# Designing a minibinder against a phage head-tail adapter protein

The target is a phage head-tail adapter protein from bacteria, or possibly one domain of it.

Target sequence: MLAISQNYKRPKTGGAELRTPVFFYAYVPNNGPFPGESQEKILHKAMAEVYNPSMKDWELLNTKNTKRAVTINIRDPLNEYQPSNKHIVELQDFHFLDEKEKFIRWNIIDVQPNPKDSRFIKIILGVTS

Starting binder sequence: SLSEERKRRLKRLLRELKRVFREFEENASPKSVEFFRKMIEFLEEFGLKNMPKMSPEEQEGVLDYAERVLRRMKKLMRQ

Modelled complex:
Amino acid sequence: MLAISQNYKRPKTGGAELRTPVFFYAYVPNNGPFPGESQEKILHKAMAEVYNPSMKDWELLNTKNTKRAVTINIRDPLNEYQPSNKHIVELQDFHFLDEKEKFIRWNIIDVQPNPKDSRFIKIILGVTS
Amino acid sequence: SLSEERKRRLKRLLRELKRVFREFEENASPKSVEFFRKMIEFLEEFGLKNMPKMSPEEQEGVLDYAERVLRRMKKLMRQ
């Protein structure tokens, strides 16, 4: 490999891109004092790279009538957490607020290994409303 | 080490965040106050405590986020 002085750039999935905290939740049946409410359980927290879905990913998203979508890239949690399409995701970024100015609660649409860097997983997030 | 240096940087940022937050909460809406309180709690309880276990990339991401939260609070206080 030729030496590349000051023009060398880190891979696209490098640390400078993992700038957004993401929270993963599940709703569980609630046996607490308030009948009929599901309890939120925080399953995992991570730093993520956030970017627009690819054209290929939009083909899938469109078949599900997705109104908004984003893609996130996180370090593979391995044994600590297994993402599931039953889980809800919240991005801690002021650009992703709903109409009530709360963080959007995203559904997990797809989870893939990152084919270019096995240390990471790609998660496609979407909402219908 | 760089990891220890990043942890010290986050501690300094957290002190500044808390100092600015005290002034911010005197005049900001309750919704905005809750918003930034949650972010500062995240940075302290997740960011600072987990810094040694994070990759260098994640450590820099937490620091960048802390700086963005601080800038956002200061910007809103000027309005």
């Amino acid at each position: 490999m030729l030496a590349i002085s000051q023009n060398y750039k880190r891979p696209k999935t490098g640390g400078a891109e993992l700038r957004t905290p993401v929270f993963f939740y599940a709703y569980v049946p609630n046996n607490g004092p308030f009948p009929g409410e599901s309890q939120e359980k925080i399953l995992h927290k991570a730093m993520a790279e956030v970017y627009n879905p690819s054209m290929k990913d939009w083909e899938l998203l469109n078949t599900k009538n997705t109104k908004r979508a984003v893609t996130i890239n996180i370090r593979d949690p391995l044994n600590e957490y297994q993402p599931s399409n039953k889980h809800i995701v919240e991005l801690q970024d002021f650009h992703f607020l709903d109409e009530k100015e709360k963080f959007i609660r995203w559904n997990i649409i797809d989870v893939q290994p990152n084919p270019k860097d096995s240390r990471f997983i790609k998660i496609i997030l979407g909402v219908t409303s | 080490s760089l990891s220890e240096e990043r942890k010290r940087r986050l501690k300094r940022l957290l002190r500044e965040l808390k100092r600015v937050f005290r002034e911010f909460e005197e005049n900001a809406s309750p919704k905005s106050v809750e918003f930034f309180r949650k972010m500062i709690e995240f940075l302290e309880e997740f960011g600072l405590k987990n810094m040694p276990k994070m990759s260098p990339e994640e450590q820099e991401g937490v620091l960048d986020y802390a700086e963005r939260v601080l800038r956002r609070m200061k910007k809103l206080m000027r309005q």

All structures and binding effects here are computed rather than measured, and may be mistaken.

## 1. E57T and R72V

The first design makes two edits in binder helix 3. E57 lies against target G14 and G15 and forms a salt bridge with target R75, while binder R72 rests on target F94. Predicted binding is essentially unchanged, so the starting design remains the running best.

T57 touches target L18, and V72 keeps the contact with target F94. Binder E58 takes over the bridge to target R75, which may offset the lost charge.

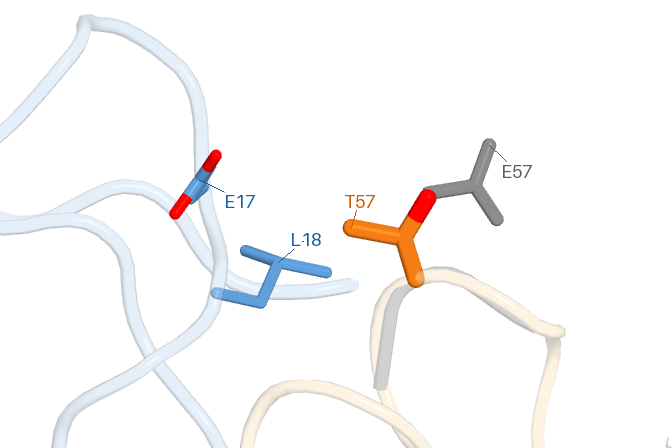
E57T near target E17 and L18, with the old binder laid onto the new pose (old side chain gray, new orange, target residues blue). In every panel, a dashed line is a polar contact in that particular model; the text counts only contacts that most of the models share.

## 2. E57I

Here isoleucine alone replaces the glutamate that pairs with target R75. The design is about level with the running best by the score and is not kept.

I57 meets target G15 and L18. No substitute salt bridge appears, suggesting that the ion pair is dispensable or that nonpolar contact makes up for it.

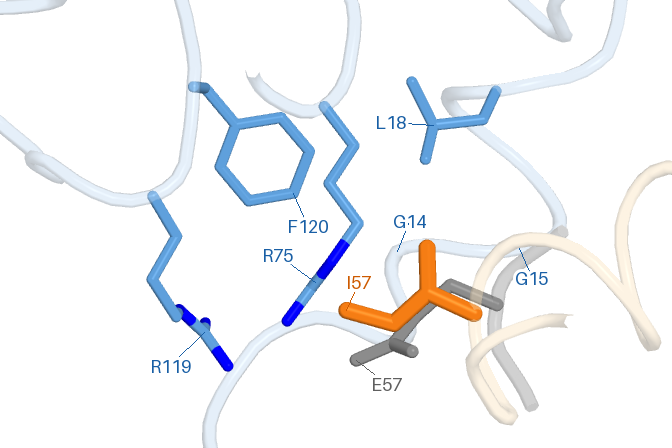
E57I with target G14, G15, L18 and R75.

## 3. K31E

This edit reverses the charge of K31 in helix 2, which hydrogen bonds to the backbone of target K100. The predicted effect is neutral, and the running best stands.

E31 makes no lasting contact with the target, so the original hydrogen bond probably contributes little.

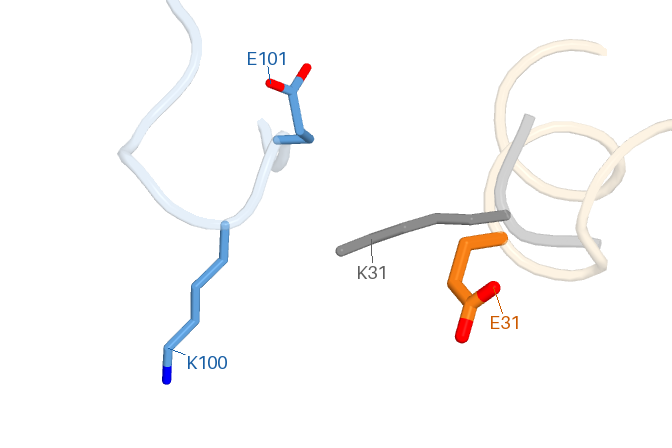
K31E beside target K100 and E101.

## 4. E57L and Y65R

In helix 3, leucine replaces E57, the partner of target R75, and arginine replaces Y65. The tyrosine sits against target P21 and Q92 and hydrogen bonds to the latter's backbone. The pair is predicted to diminish binding sharply.

L57 stays beside target G14 and G15. R65 still touches target P21 and gains a salt bridge with target D93, but loses its hold on target Q92. Since position 57 tolerates other edits, losing the aromatic ring and its hydroxyl is the likelier cause, although Y65R is not tested alone.

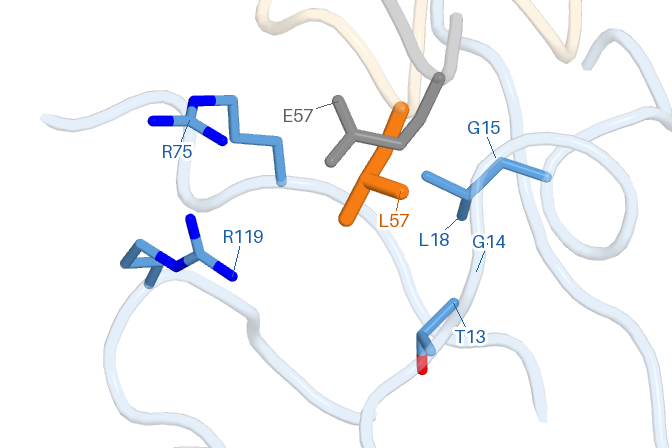
E57L with target G14, G15, L18 and R75.

## 5. K38L and M39Y

Both edits fall in helix 2, where K38 has no consistent target partner and M39 touches target F103. This design is expected to be a much weaker binder.

It cannot be placed reliably on the target, so its contacts are unknown. A rigid tyrosine may not fit where flexible methionine does, but the two edits cannot be separated.

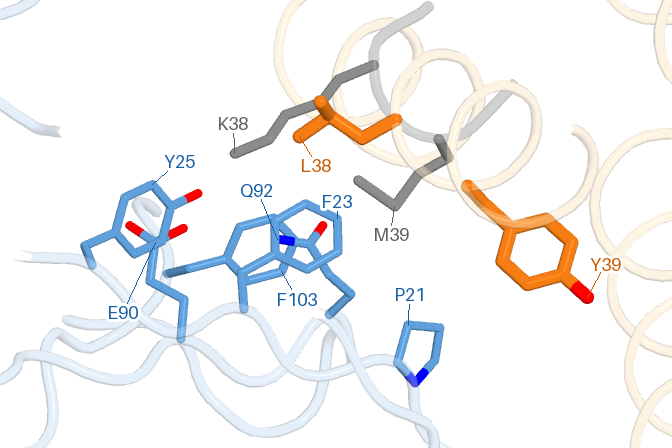
M39Y and K38L with target P21, F23, Q92 and F103.

## 6. G61S

G61 in helix 3 only grazes target G15, L18, R19 and M47, and the edit gives it a small polar side chain. The predicted effect is negative, so glycine stays.

S61 hydrogen bonds to the backbone of target G15 and A16. Elsewhere some contacts form, but binder F35, M39 and E58 lose touch with target L97, F103 and M47, respectively. Even a small side chain here may shift how the helices sit.

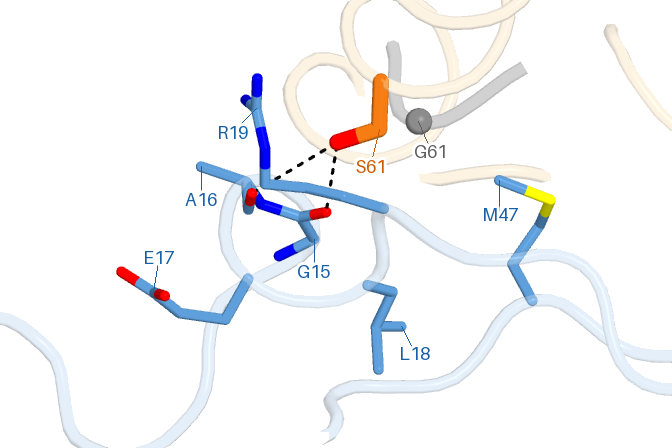
G61S among target G15, A16, L18, R19 and M47.

## 7. F42W and E58D

F42 in helix 2 nestles against target P21, F23 and K45, and E58 in helix 3 lies along target M47 and R75. Enlarging the first and shortening the second gives a design that is far inferior by the score.

No dependable model of the complex emerges. The larger ring may crowd its site, though the shorter acid could also contribute.

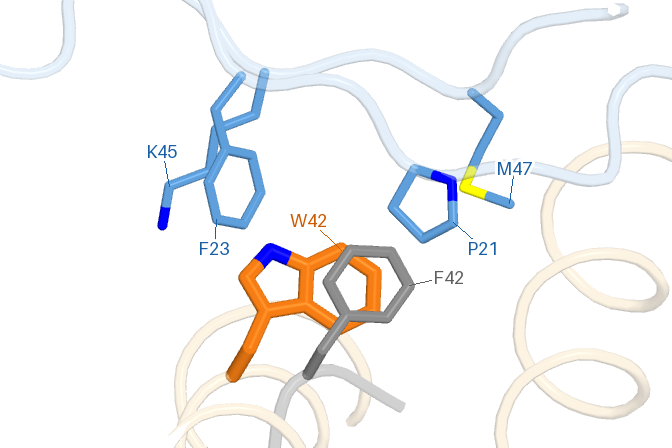
F42W with target P21, F23, K45 and M47.

## 8. F35R and R72H

F35 in helix 2 contacts a hydrophobic group of target residues, F94, L97 and F103, and R72 in helix 3 also leans on target F94. Together the edits are predicted to boost binding, and both are carried forward in the new running best.

R35 keeps contact with target F103 and reaches target E101, making a salt bridge and a hydrogen bond to its backbone. H72 stays on target F94, and binder F42 adds target M47. The gain could reflect the new polar bonds, removal of an awkward phenyl ring or the histidine.

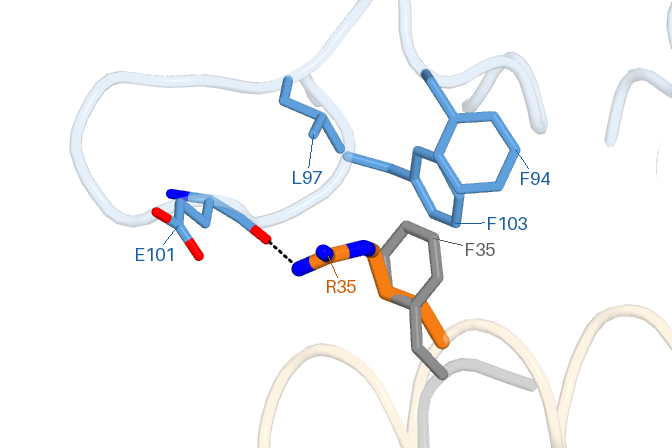
F35R with target F94, L97, E101 and F103.

## 9. F36W

This edit enlarges F36, a helix 2 ring that rests on target F94. The result is expected to be a weaker binder than the running best.

W36 touches the same residue, while binder K31 loses its hydrogen bond to target K100. That bond appears unimportant in design 3, so the contacts do not readily explain the decline.

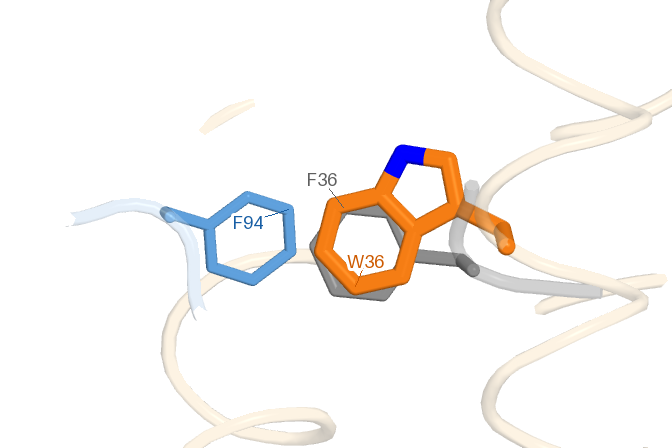
F36W beside target F94.

## 10. M39S and D64Q

In the running best, M39 of helix 2 contacts target F94 and F103, and D64 of helix 3 forms a salt bridge with target R19. Replacing both has a strongly negative predicted effect.

S39 scarcely reaches target F94, Q64 moves to target A16, and binder Y65 loses its hydrogen bond to target Q92. The design gives up both hydrophobic contact and an ion pair, and either loss could be costly.

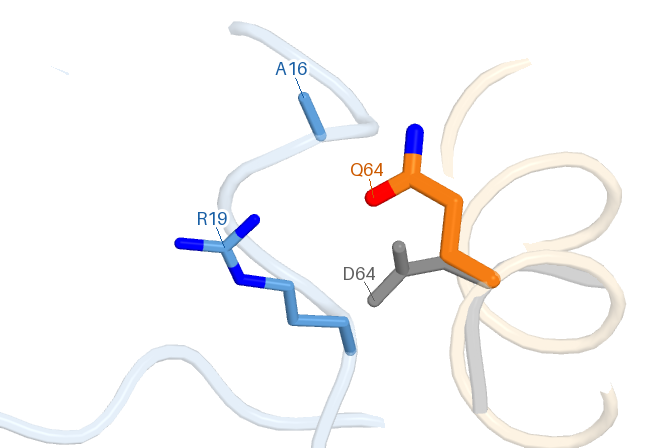
D64Q with target A16 and R19.

## 11. F42E

Glutamate replaces the helix 2 phenylalanine that now spans target P21, F23, K45 and M47. The edit is predicted to diminish binding.

E42 keeps target F23 and forms a salt bridge with target K45, but no longer touches the proline or methionine. A charge pair apparently cannot repay the loss of a ring covering this largely nonpolar patch.

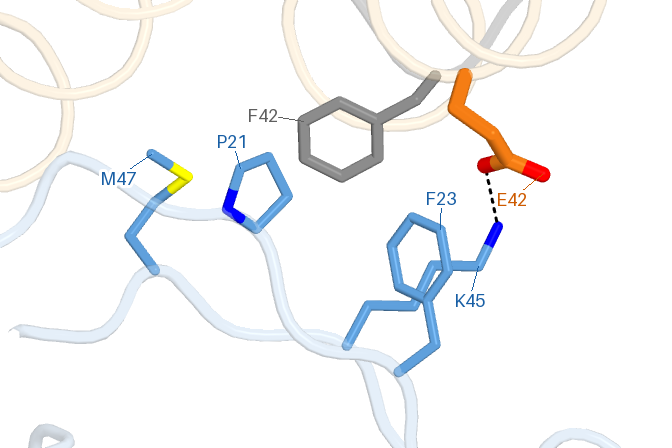
F42E with target P21, F23, K45 and M47.

## 12. R68W

R68 in helix 3 lies against target R19 and hydrogen bonds to its backbone, bringing two positive charges close together. With tryptophan in its place, the design is inferior by the score.

W68 contacts target D93 and F94 instead. The arginine's hydrogen bond and close fit seem to be worth more than relief from the repulsion.

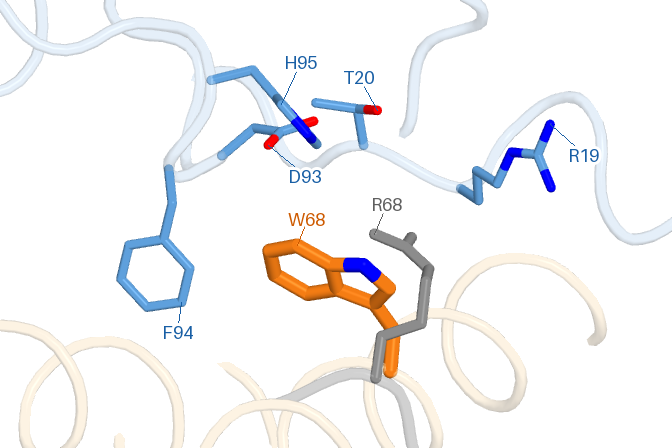
R68W with target R19, D93 and F94.

## 13. D64M and H72L

Two helix 3 residues become hydrophobic: D64, paired with target R19, and H72, next to target F94. A far weaker binder is expected.

M64 and L72 keep those neighbors, but the salt bridge is gone and binder R68 no longer lies against target R19. As in design 10, removal of the aspartate is a plausible cause, though again it is not isolated.

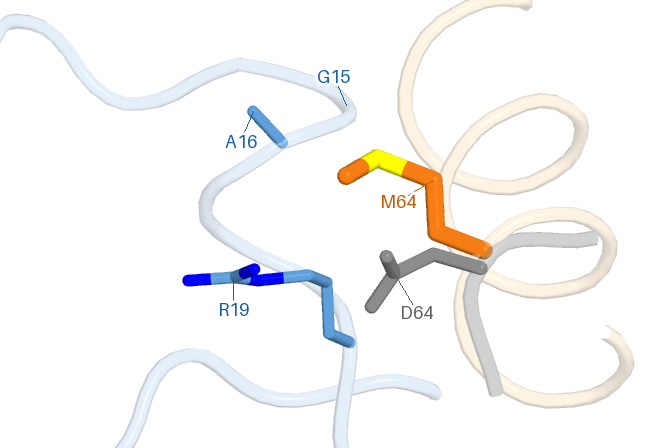
D64M with target G15, A16 and R19.

## 14. R35Q and D64R

These edits alter two salt-bridging residues, R35 in helix 2 opposite target E101 and D64 in helix 3 opposite target R19. They are predicted to diminish binding greatly.

Q35 loses its bridge but retains the backbone hydrogen bond to target E101 and the contact with target F103. R64 sets a positive charge beside target R19, and binder R68 again loses its close fit there. The aspartate may be needed to balance the neighboring arginines, although R35Q could share the blame.

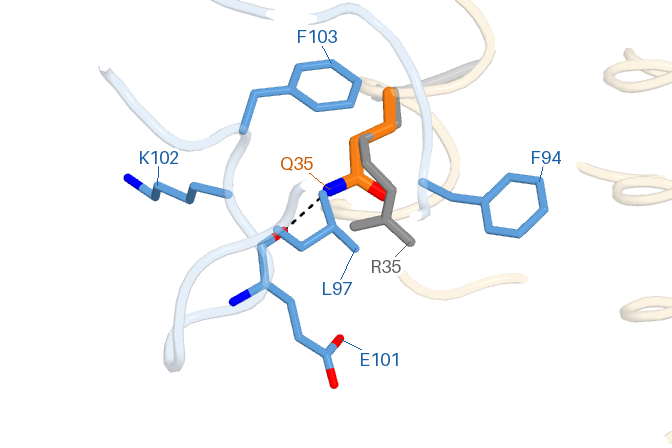
R35Q with target F94, L97, E101 and F103.

## 15. F42W

Tryptophan now replaces F42 with no accompanying edit, at the patch formed by target P21, F23, K45 and M47. The predicted effect is large and negative.

W42 loses target K45 but keeps the other partners. The bulkier indole probably fits this site poorly, which suggests that it also contributes to the outcome of design 7.

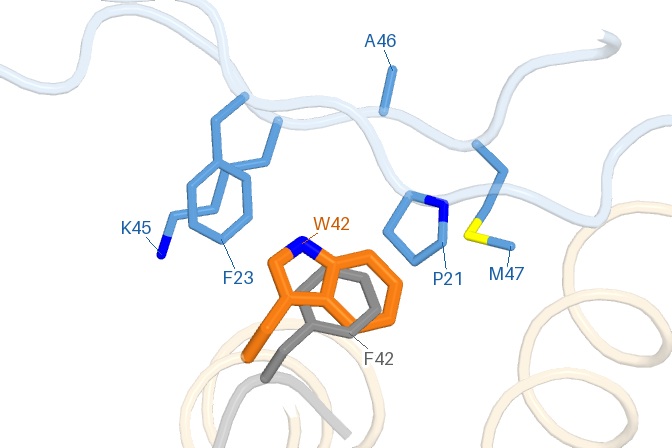
F42W with target P21, F23, K45, A46 and M47.

## 16. R35V

A small, branched valine replaces R35 in helix 2, which bonds to target E101 and touches target F103. This design is superior by the score and becomes the running best.

V35 retains only target F103. Nearby, binder K38 gains contact with target F103 and binder M39 with target D93. Binder K31 trades its hydrogen bond for contact with target E101, and binder F42 releases target K45. The arginine's salt bridge thus appears unnecessary, and a compact nonpolar residue may let its neighbors settle closer to the target.

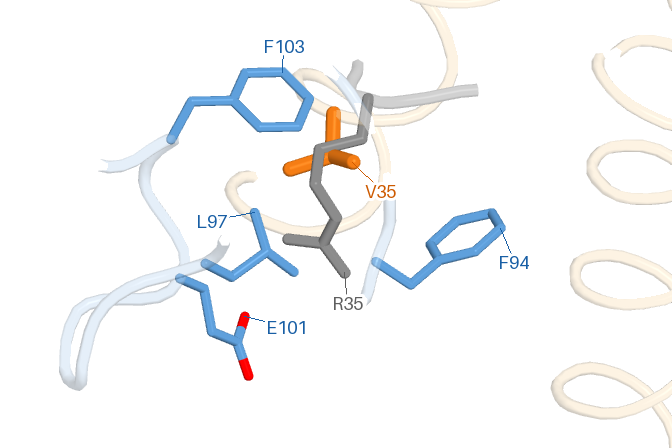
R35V with target F94, L97, E101 and F103.

## 17. M54Y

M54 lies in a binder loop and makes no regular contact with the target. Changing it to tyrosine is predicted to diminish binding.

Y54 has no stable target partner either, so the contacts offer no explanation. An effect on the binder's own conformation is possible.

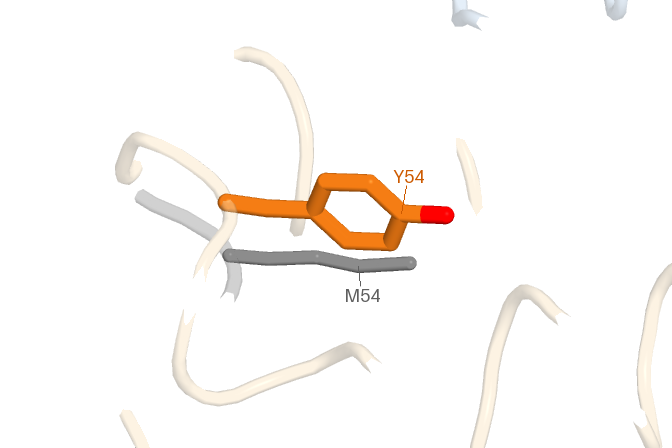
M54Y, with no target residue near enough to be drawn.

## 18. M39F

M39 in helix 2 now touches target D93, F94 and F103. With phenylalanine there, the design is expected to be a much weaker binder.

F39 keeps these partners and adds target Q92, but binder V35 loses target F103. The rigid ring may prop the helix away from the surface, which would also fit the result with tyrosine in design 5.

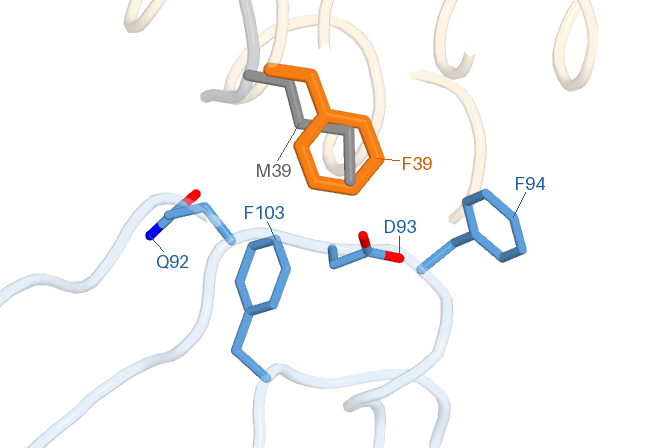
M39F with target Q92, D93, F94 and F103.

## 19. F46Q and E58K

F46 in helix 2 rests on target K45, while E58 in helix 3 only brushes target L18, M47 and R75. The edited design is far inferior by the score, and the running best is retained.

Its placement is too uncertain to assign contacts. Losing the ring and bringing a positive charge near target R75 are both plausible causes.

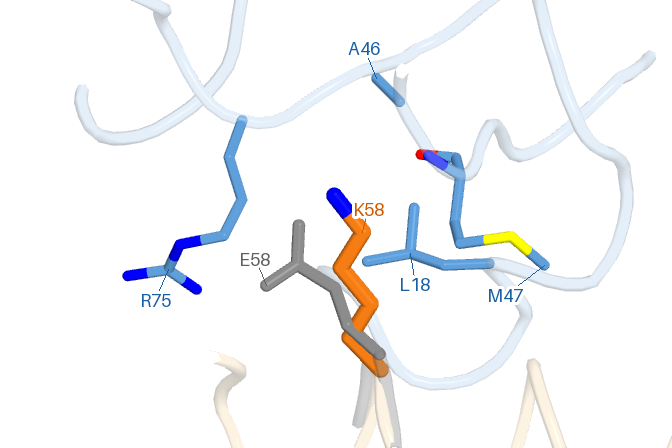
E58K near target L18, A46, M47 and R75, with the variant laid onto the earlier design's pose.

## The best design and what the target favors

The best design overall is design 16, which differs from the start by F35V and R72H. It is expected to be a much stronger binder than the starting design, and its interface is modelled with confidence.

Final binder sequence: SLSEERKRRLKRLLRELKRVFREFEENASPKSVEVFRKMIEFLEEFGLKNMPKMSPEEQEGVLDYAERVLRHMKKLMRQ

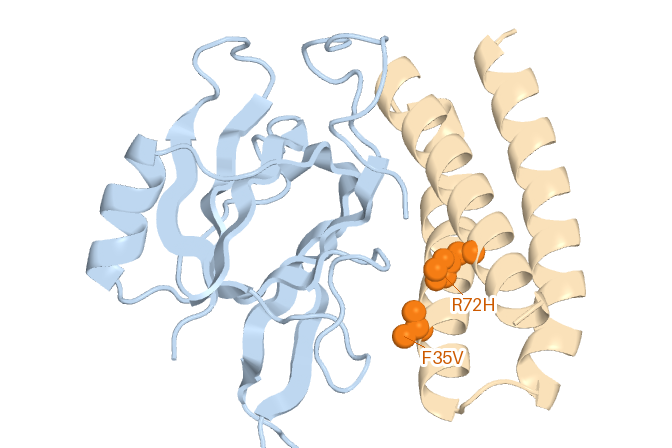
The final complex, with the target pale blue, the binder pale orange and the side chains that differ from the start as orange spheres.

On binder helix 2, the predictions favor nonpolar side chains of closely matched size. Target F94 and F103 are best served by a compact valine at 35, phenylalanine at 36 and flexible methionine at 39. Target P21, F23 and M47 favor phenylalanine at 42, with binder F46 alongside on target K45. Tryptophan at 36 or 42, an acid at 42 and an aromatic ring at 39 are all disfavored.

On helix 3, the predictions favor aspartate at 64 and arginine at 68 around target R19, with the arginine also bridging to target D93 in the final model. They favor tyrosine at 65 against target P21 and Q92, and glycine over serine at 61. The evidence for 64 and 65 comes only from paired edits, as does that for keeping F46 and E58. Binder H72 sits on target F94, but its separate benefit is unknown.

Binder positions 31 and 57 appear tolerant. Elsewhere, the predictions argue against adding bulk, placing a positive charge at 64 or trading a well-fitted ring at 42 or 65 for a new salt bridge.